# Nanobody substitutions against an Hpt domain-containing protein

The target is an Hpt domain-containing protein from Eubacteriales, possibly a single domain of it: MSLYKFYRAIDGDFEAACRRFYNENMLQKFLIRFLDEPCCAELNDALGRHDRDAAIKAVHTLTGQARSFGFIRLEKKSAALLQALRGNRDEEITELRYEVTAEYIGIVQAIRSLASELGIFM

The starting nanobody, with each chain numbered sequentially from its first residue: QVQLVESGGGLVQAGGSLTLSCVASGRTVSKLTMGWFRQAPGKEREFVAAIIRIDGITNYADSVKGRFTISRDDAKNTVYLQMNSLKPEETAVYYCAAVESFTFSDYPEDFYYWGQGTQVTVSS

This is the structural model for those sequences.
């Protein structure tokens, strides 16, 4: 799957991401590296421990990464979760946690499909 | 816990040069995306330069390209901002900032750790 197809699959901003990472080769390299970033796992671990400060740190980092990559839906959902955490709004946190995690999993699966098409073992 | 301590600020004449340092503790600087931001009185904090974790790719605000250089010394766990051909409008508090993941962002809100700042004053 080409980068264009990847971004269409996740409803992302391919043109903005390509500009931020200078070219397609750099963007592809960092998309693969995104699979190794711990912030979503750290978010879910922090929420399970009821550690709101750690959750805020993790979702703040995830939001910045989503912005850089042009992951429009992930950025929107994670920014909303960040606001809900800062406002201590428990019902919103529960719903948005699910939405963030689902979007993240969809992006990870799409990146793995891209890597497989490129012959990159993961 | 990551802690950042800036140094090297001071008074310099227009056209002069100054080197800022940011010493990190709690994490290796190669594992951090490190950036410099500045804030003049009454203005919002603005991006100056960043060095991306691991790969060391650099990014600069358009207003400083060609005059400022960000660099990293892993042995001293320090990031530097070399500032040349300084202008009076670059008078500001300069802040070192960091985040534990890579980012190609120039927004202050995408950086998690912050130093206390160091004053740079450029006289005409």
């Amino acid at each position: 799957m080409s980068l264009y197809k990847f971004y269409r699959a996740i409803d992302g901003d391919f043109e903005a991401a390509c500009r931020r990472f200078y070219n397609e080769n750099m963007l592809q390299k960092f998309l693969i590296r995104f699979l190794d970033e711990p912030c979503c796992a750290e978010l879910n671990d922090a929420l399970g421990r009821h550690d709101r400060d750690a959750a805020i740190k993790a979702v703040h980092t995830l939001t910045g990464q989503a912005r850089s990559f042009g992951f429009i839906r992930l950025e929107k959902k994670s920014a909303a979760l960040l606001q809900a955490l800062r406002g201590n709004r428990d019902e919103e946190i529960t719903e948005l946690r699910y939405e963030v995690t689902a979007e993240y999993i969809g992006i990870v699966q799409a990146i793995r499909s891209l890597a497989s098409e490129l012959g990159i073992f993961m | 816990q990551v802690q950042l301590v800036e140094s090297g600020g001071g008074l310099v004449q227009a056209g002069g040069s100054l080197t800022l340092s940011c010493v990190a503790s709690g994490r290796t600087v190669s594992k951090l995306t490190m950036g410099w931001f500045r804030q003049a009185p009454g203005k919002e904090r603005e991006f100056v330069a960043a060095i991306i974790r691991i790969d060391g790719i650099t990014n600069y605000a358009d207003s400083v390209k060609g005059r400022f250089t960000i660099s990293r010394d892993d042995a001293k766990n320090t990031v530097y901002l070399q500032m040349n051909s300084l202008k009076p409008e670059e008078t500001a508090v300069y802040y070192c900032a960091a985040v534990e993941s890579f980012t190609f962002s120039d927004y202050p809100e995408d950086f998690y750790y912050w130093g206390q700042g160091t004053q740079v004053t450029v006289s005409s």

All structures here are computed models, and the effect of every substitution is inferred from how a structure prediction model rates the interface, not from a binding measurement.

## S105V and F111Y

This mutant carries two CDR3 substitutions, S105V and F111Y. It comes out ahead of the starting design in the prediction and becomes the parent. Neither residue does much at the interface: V105 only grazes the target's G64, where S105 grazed S68, and residue 111 stays at the edge of H60 as either F or Y. The clearer changes are nearby. Binder F102 now packs on Q65 and T103 on F21 and F69, while S101 loses a hydrogen bond to Q65 and D110 its packing on G64. The gain may come from this resettling of the loop, but the pair cannot be separated.

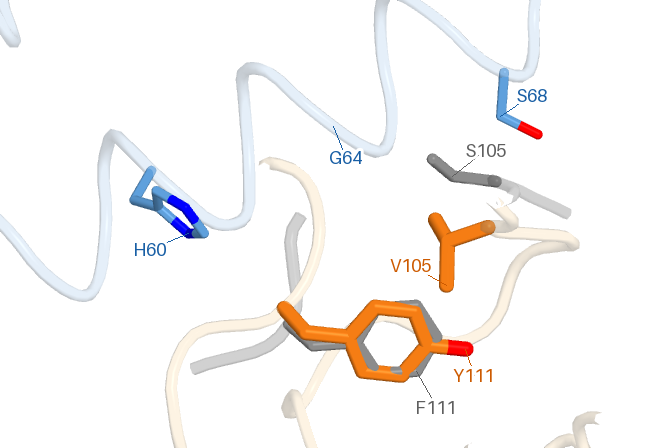
S105V and F111Y, with the old side chains in gray, the new ones in orange and the target's H60, G64 and S68 in blue. Each close-up shows one of several predicted models, with close polar atoms joined by dashes; the text counts only contacts that most of the models share.

## F102R

In CDR3, F102R replaces an aromatic side chain with a long, positively charged one. The mutant is predicted to bind far more weakly, and the parent stays. F102 sits among the target's F30, R33, F34, E37, Q65 and F69, a largely greasy group that also includes an arginine. The model finds no dependable position for R102. A likely reason is that a positive charge is poorly suited to a pocket lined with phenylalanines and R33.

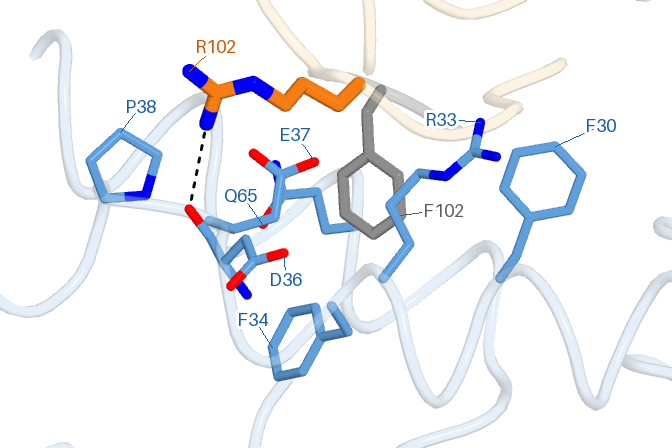
F102R beside the target's F30, R33, F34, D36, E37, P38 and Q65.

## Y111G

Y111G removes the whole side chain from a CDR3 position at the edge of the interface. The predicted effect is negative, and the parent is kept. Y111 had only slight contact with the target's H60, and G111 has no more, yet the modelled pose shifts. E100 loses its salt bridge with K57, I57 its packing on F30, and F102 its packing on F34. New contacts appear too, including a side-chain hydrogen bond from T103 to the backbone of R20. Glycine is the most flexible residue, so a looser loop is a plausible cause.

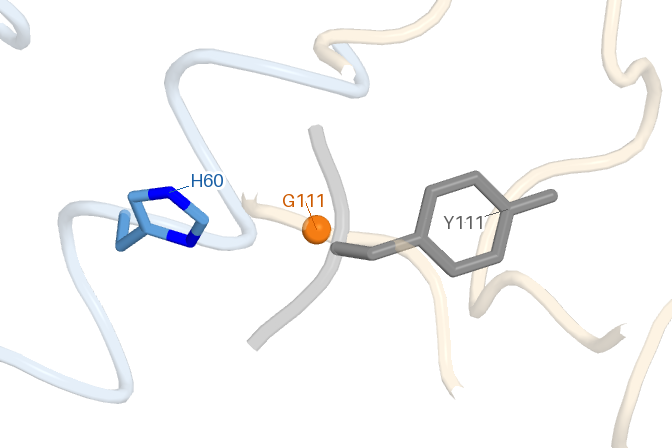
Y111G beside the target's H60.

## D55W

D55W, in CDR2, exchanges a small acidic side chain for the largest aromatic one. Predicted affinity increases by a large margin, and this mutant is the new parent. D55 made a salt bridge with the target's K29. W55 gives that up and instead packs across K29, F30 and R33. Nearby, I54 now packs on F30 and T103 on S68, although R53 ends up close to the like-charged R33. The broad aromatic surface probably gains more from F30 and its neighbours than the single salt bridge did.

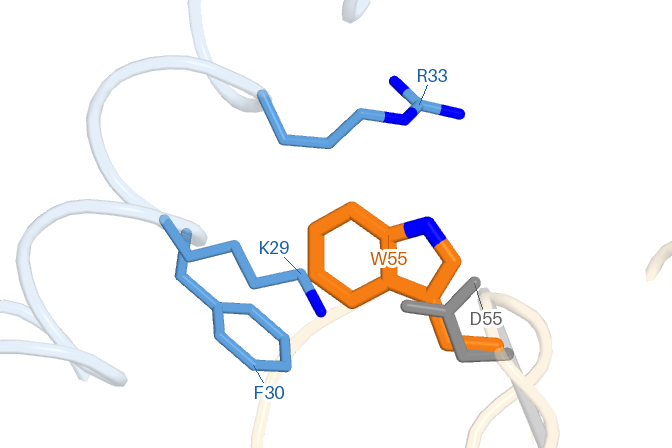
D55W beside the target's K29, F30 and R33.

## F102M and F104N

Here two CDR3 phenylalanines change together, in F102M and F104N. The mutant falls far behind the parent in the prediction and is dropped. M102 keeps most of the packing of F102, losing only Q65. N104 changes more: F104 packed on the target's F21, Y22 and F30, and N104 has none of that packing. Its side chain hydrogen-bonds to the backbone of R20 instead, while the backbone hydrogen bond from position 104 to S68 remains. Swapping greasy surface for a polar group looks costly here, but the pair leaves each share unknown.

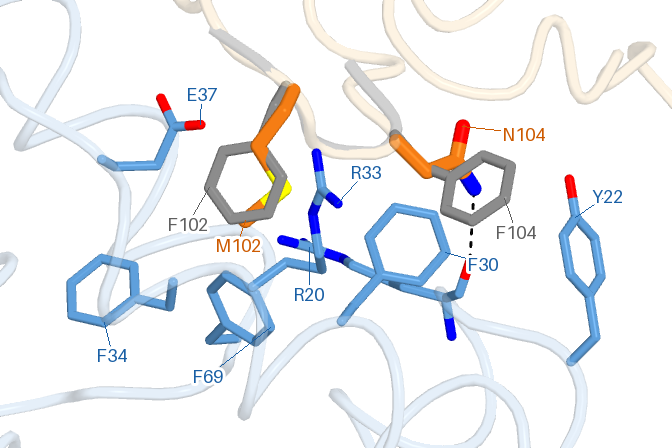
F102M and F104N beside the target's R20, Y22, F30, R33, F34, E37 and F69.

## T103P

T103P puts a rigid proline in the middle of CDR3. Predicted affinity decreases sharply, so the parent is unchanged. T103 does two jobs: it packs on the target's F21, Q65, S68 and F69, and it hydrogen-bonds to S68. P103 has no reliably modelled position. Proline's side chain cannot form such a hydrogen bond and its ring restricts the backbone, and either could explain the loss.

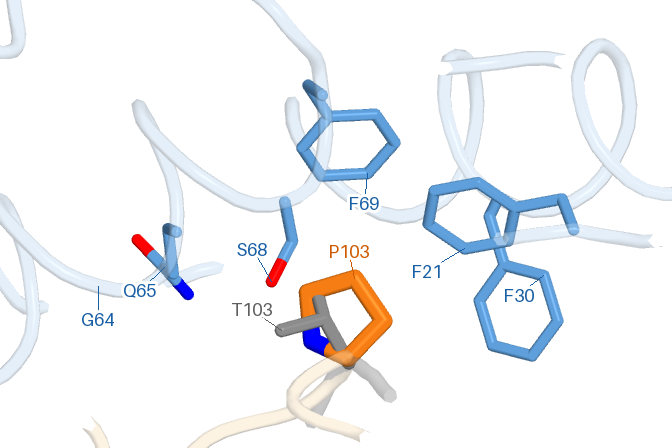
T103P beside the target's F21, F30, G64, Q65, S68 and F69.

## I54F and T103S

This mutant joins a CDR2 substitution, I54F, to a CDR3 one, T103S. It is predicted to bind much more weakly than the parent, which stays in place. I54 packs on the target's F30 and R33, while T103 packs on F21, Q65, S68 and F69 and hydrogen-bonds to S68. Neither new side chain is placed with confidence. Serine keeps the hydroxyl of threonine but lacks its methyl, and phenylalanine is bulkier than isoleucine. Which of the two does the damage is not resolved.

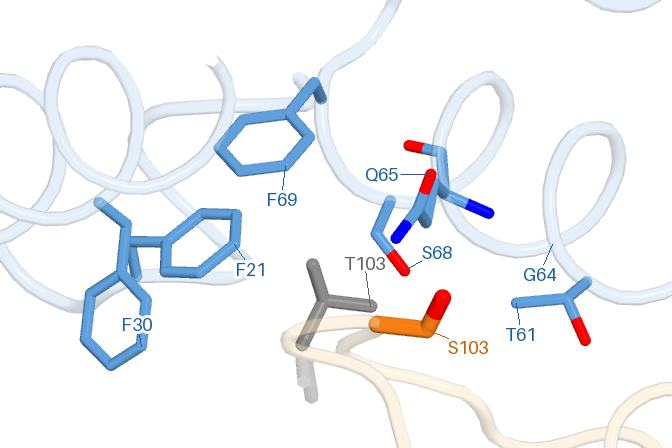
T103S beside the target's F21, F30, T61, G64, Q65, S68 and F69.

## W55F

W55F keeps CDR2 position 55 aromatic but makes it smaller. The mutant comes out behind in the prediction, and W55 remains in the parent. F55 packs on the same three target residues as W55 did, K29, F30 and R33, so the list of contacts does not explain the drop. Tryptophan's larger surface may simply cover them better.

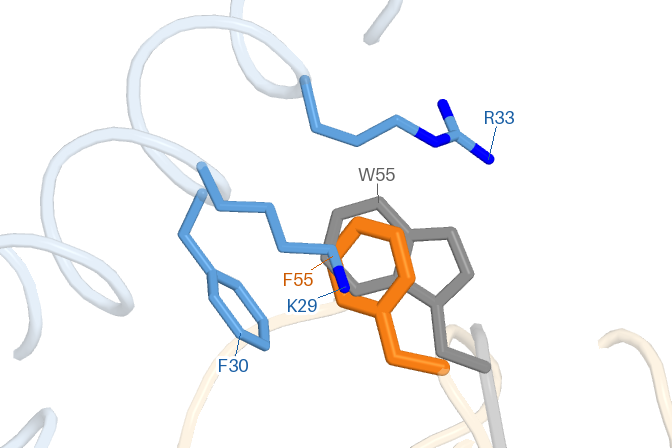
W55F beside the target's K29, F30 and R33.

## Y112Q

Y112Q trades a CDR3 tyrosine for a polar, non-aromatic side chain. The predicted effect is strongly negative, and the parent holds. Y112 packs on the target's K57 and H60. Q112 still packs on H60 and adds hydrogen bonds to H60, T61 and the backbone of K57, but its packing on K57 disappears, as does the neighbouring hydrogen bond from Y113 to K57. The new polar contacts apparently do not make up for the lost aromatic surface.

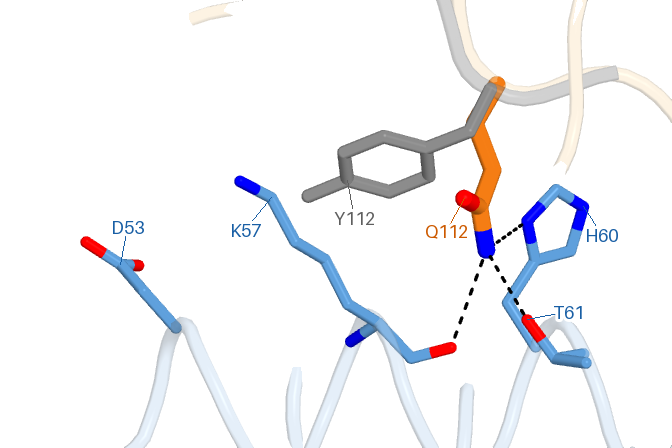
Y112Q beside the target's D53, K57, H60 and T61.

## Y112T

At the same CDR3 position, Y112T installs a much smaller side chain. This mutant, too, is predicted to bind far more weakly than the parent and is not carried forward. The packing of Y112 on the target's K57 and H60 has no dependable replacement, since the model does not settle on a place for T112. Threonine is probably too small to fill the space of a tyrosine.

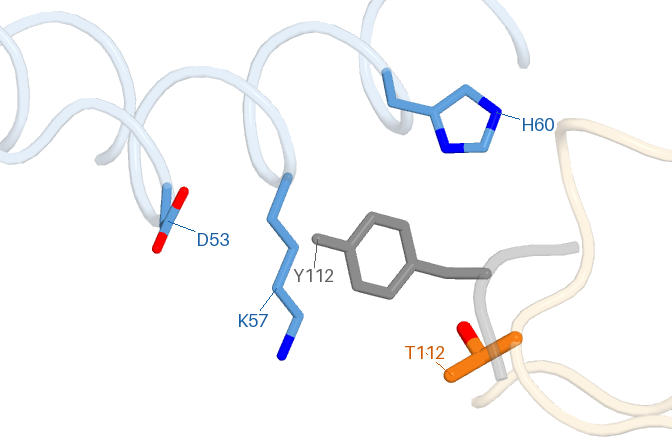
Y112T beside the target's D53, K57 and H60.

## I54K and S101Y

I54K brings a positive charge into CDR2, and S101Y a bulky aromatic into CDR3. Together they put the mutant far behind in the prediction, and the parent stands. I54 packs on the target's F30 and R33, whereas S101 lies lightly against T61 and Q65. Neither replacement has a trustworthy modelled position. A lysine near R33 would face a like charge, and a tyrosine may be too large where a serine fits, but the pair does not show which matters.

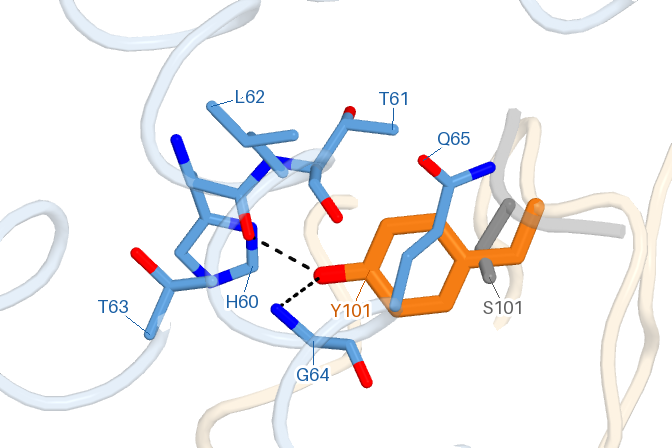
S101Y beside the target's H60, T61, L62, T63, G64 and Q65.

## I52L

I52L, in CDR2, swaps one greasy side chain for another of the same size but different shape. The mutant comes out ahead in the prediction and becomes the parent. I52 had no lasting contact with the target, while L52 packs on F30. F102 also gains a backbone hydrogen bond to Q65, and T103 loses its packing on S68. Extra greasy contact with F30 is the likely benefit.

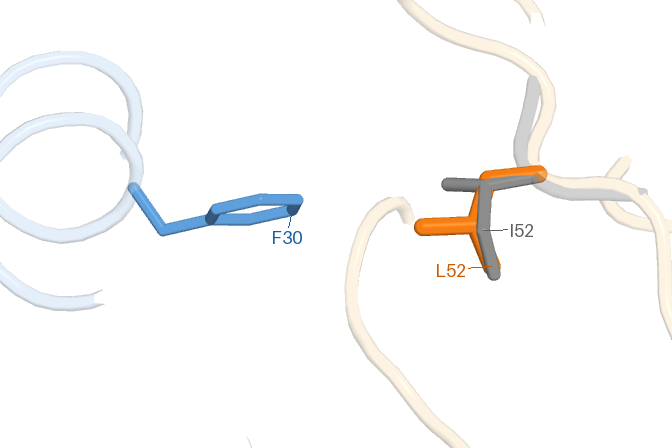
I52L beside the target's F30.

## S101R

S101R replaces a small CDR3 side chain with a long, positively charged one. Predicted affinity decreases greatly, and the parent is retained. S101 packs on the target's Q65. R101 does more on paper: it packs on G64 and Q65 and hydrogen-bonds to S68 and to the backbone of G64. It also sits near R67, another positive charge. That repulsion may outweigh the added contacts.

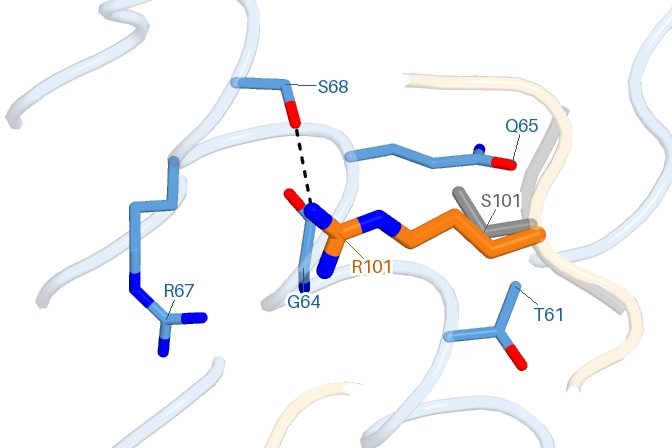
S101R beside the target's T61, G64, Q65, R67 and S68.

## W55E and Y107R

W55E, in CDR2, returns an acidic side chain to position 55, while Y107R adds a positive charge in CDR3. The prediction puts this mutant level with the parent, which is kept. E55 gives up the packing of W55 on the target's K29, F30 and R33 for a salt bridge with K29. R107 still packs on R67, as Y107 did, despite the like charge. The two effects may be small or may cancel; the pair cannot say.

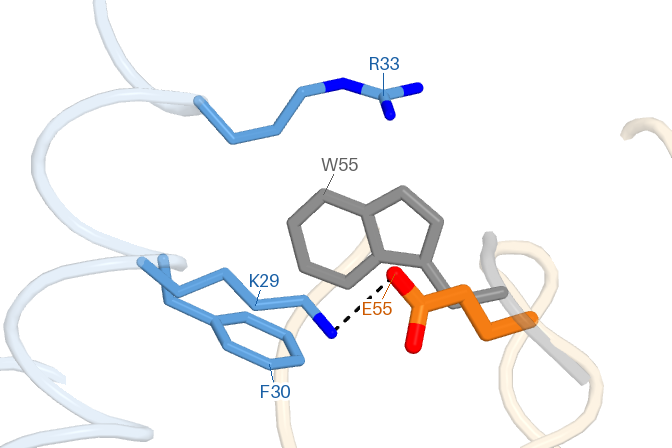
W55E beside the target's K29, F30 and R33.

## F102H and D110W

Two CDR3 residues change here, through F102H and D110W. The mutant is predicted to bind far more weakly, and the parent remains. F102 packs on the target's F30, R33, F34, E37, Q65 and F69, and D110 makes a salt bridge with R67. Neither H102 nor W110 is confidently placed. Histidine is smaller and more polar than phenylalanine, and tryptophan has no negative charge to offer R67, so both changes could contribute.

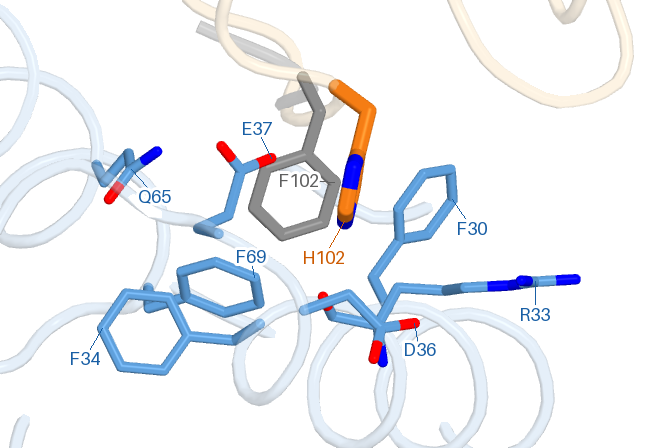
F102H beside the target's F30, R33, F34, D36, E37, Q65 and F69.

## Y111P

Y111P places a proline at the CDR3 position beside the target's H60. The predicted effect is negative, and the parent is unchanged. P111 gains a backbone hydrogen bond to H60, and D106 a salt bridge with R20. Against that, F102 loses its backbone hydrogen bond to Q65, T103 its packing on F21, and F104 its packing on F30. Proline's rigidity may disturb the rest of the loop.

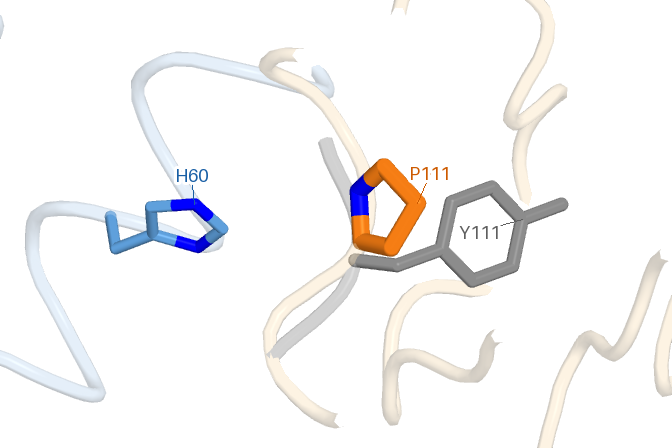
Y111P beside the target's H60.

## T103Q

T103Q lengthens a CDR3 side chain while keeping it polar. The mutant drops far behind the parent in the prediction and is set aside. T103 packs on the target's F21 and F69 and hydrogen-bonds to S68. Q103 packs on F21, Q65 and S68 and hydrogen-bonds to the backbone of G64, but loses F69 and the bond to S68. S101 also loses its packing on Q65, and F102 its backbone hydrogen bond there. Glutamine is probably too long for this snug spot.

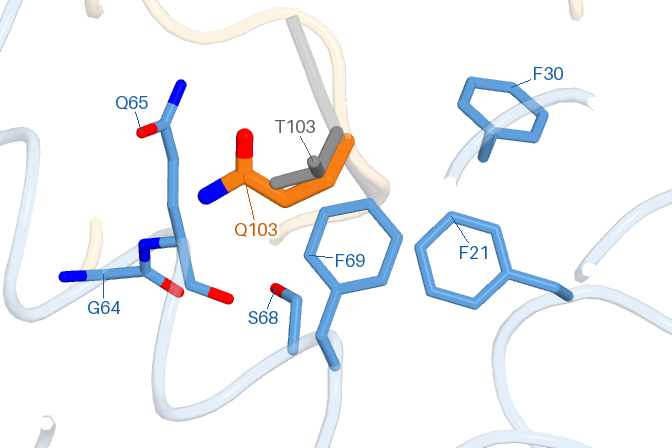
T103Q beside the target's F21, F30, G64, Q65, S68 and F69.

## The final design

The overall best is the I52L mutant, which also carries S105V, F111Y and D55W. It is predicted to bind far more tightly than the starting design: QVQLVESGGGLVQAGGSLTLSCVASGRTVSKLTMGWFRQAPGKEREFVAAILRIWGITNYADSVKGRFTISRDDAKNTVYLQMNSLKPEETAVYYCAAVESFTFVDYPEDYYYWGQGTQVTVSS

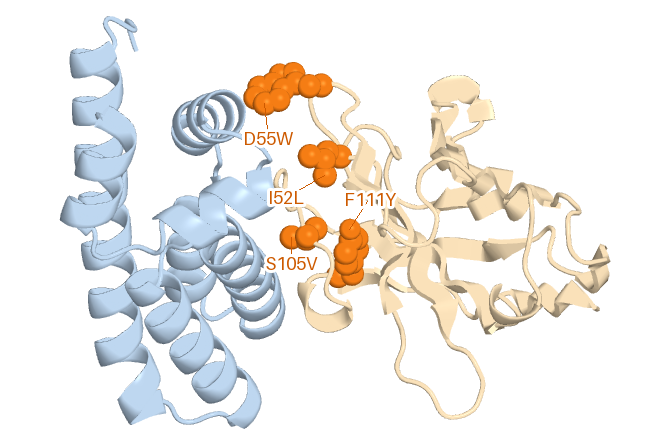
The whole modelled complex, with the target in pale blue, the nanobody in pale orange and the side chains that differ from the start as orange spheres.

## What this target wants from a binder

The predictions favor greasy and aromatic side chains around the target's F30, framed by a few well-placed polar contacts.

In CDR2, position 55 favors a broad aromatic: W beats both D and F. An acid there is not excluded, because W55E with Y107R comes out level. Position 52 favors L, which reaches F30. I54 also packs on F30, but it was only changed alongside other residues, so its own weight is uncertain.

In CDR3, F102 is best left alone. Arginine fails there by itself, and M and H fail in pairs. F104 probably also needs to stay greasy, though only a paired mutant tests it. T103 suits a small side chain that both packs and hydrogen-bonds to S68; P and Q fail alone, and S fails only in a pair. Y112 needs its aromatic ring against K57 and H60, since neither Q nor T replaces it. At position 101, small is safer than a long positive charge. Position 111 barely meets the target, yet G and P both cost predicted affinity, so loop-altering residues are best avoided there.

Charge needs matching to place. In the final model, E100 pairs with K57, D110 with R67 and R53 with E37; these are worth keeping, though no mutant tests any of them alone. Added positive charge near R33 or R67 is a risk, and new hydrogen bonds do not reliably repay lost packing.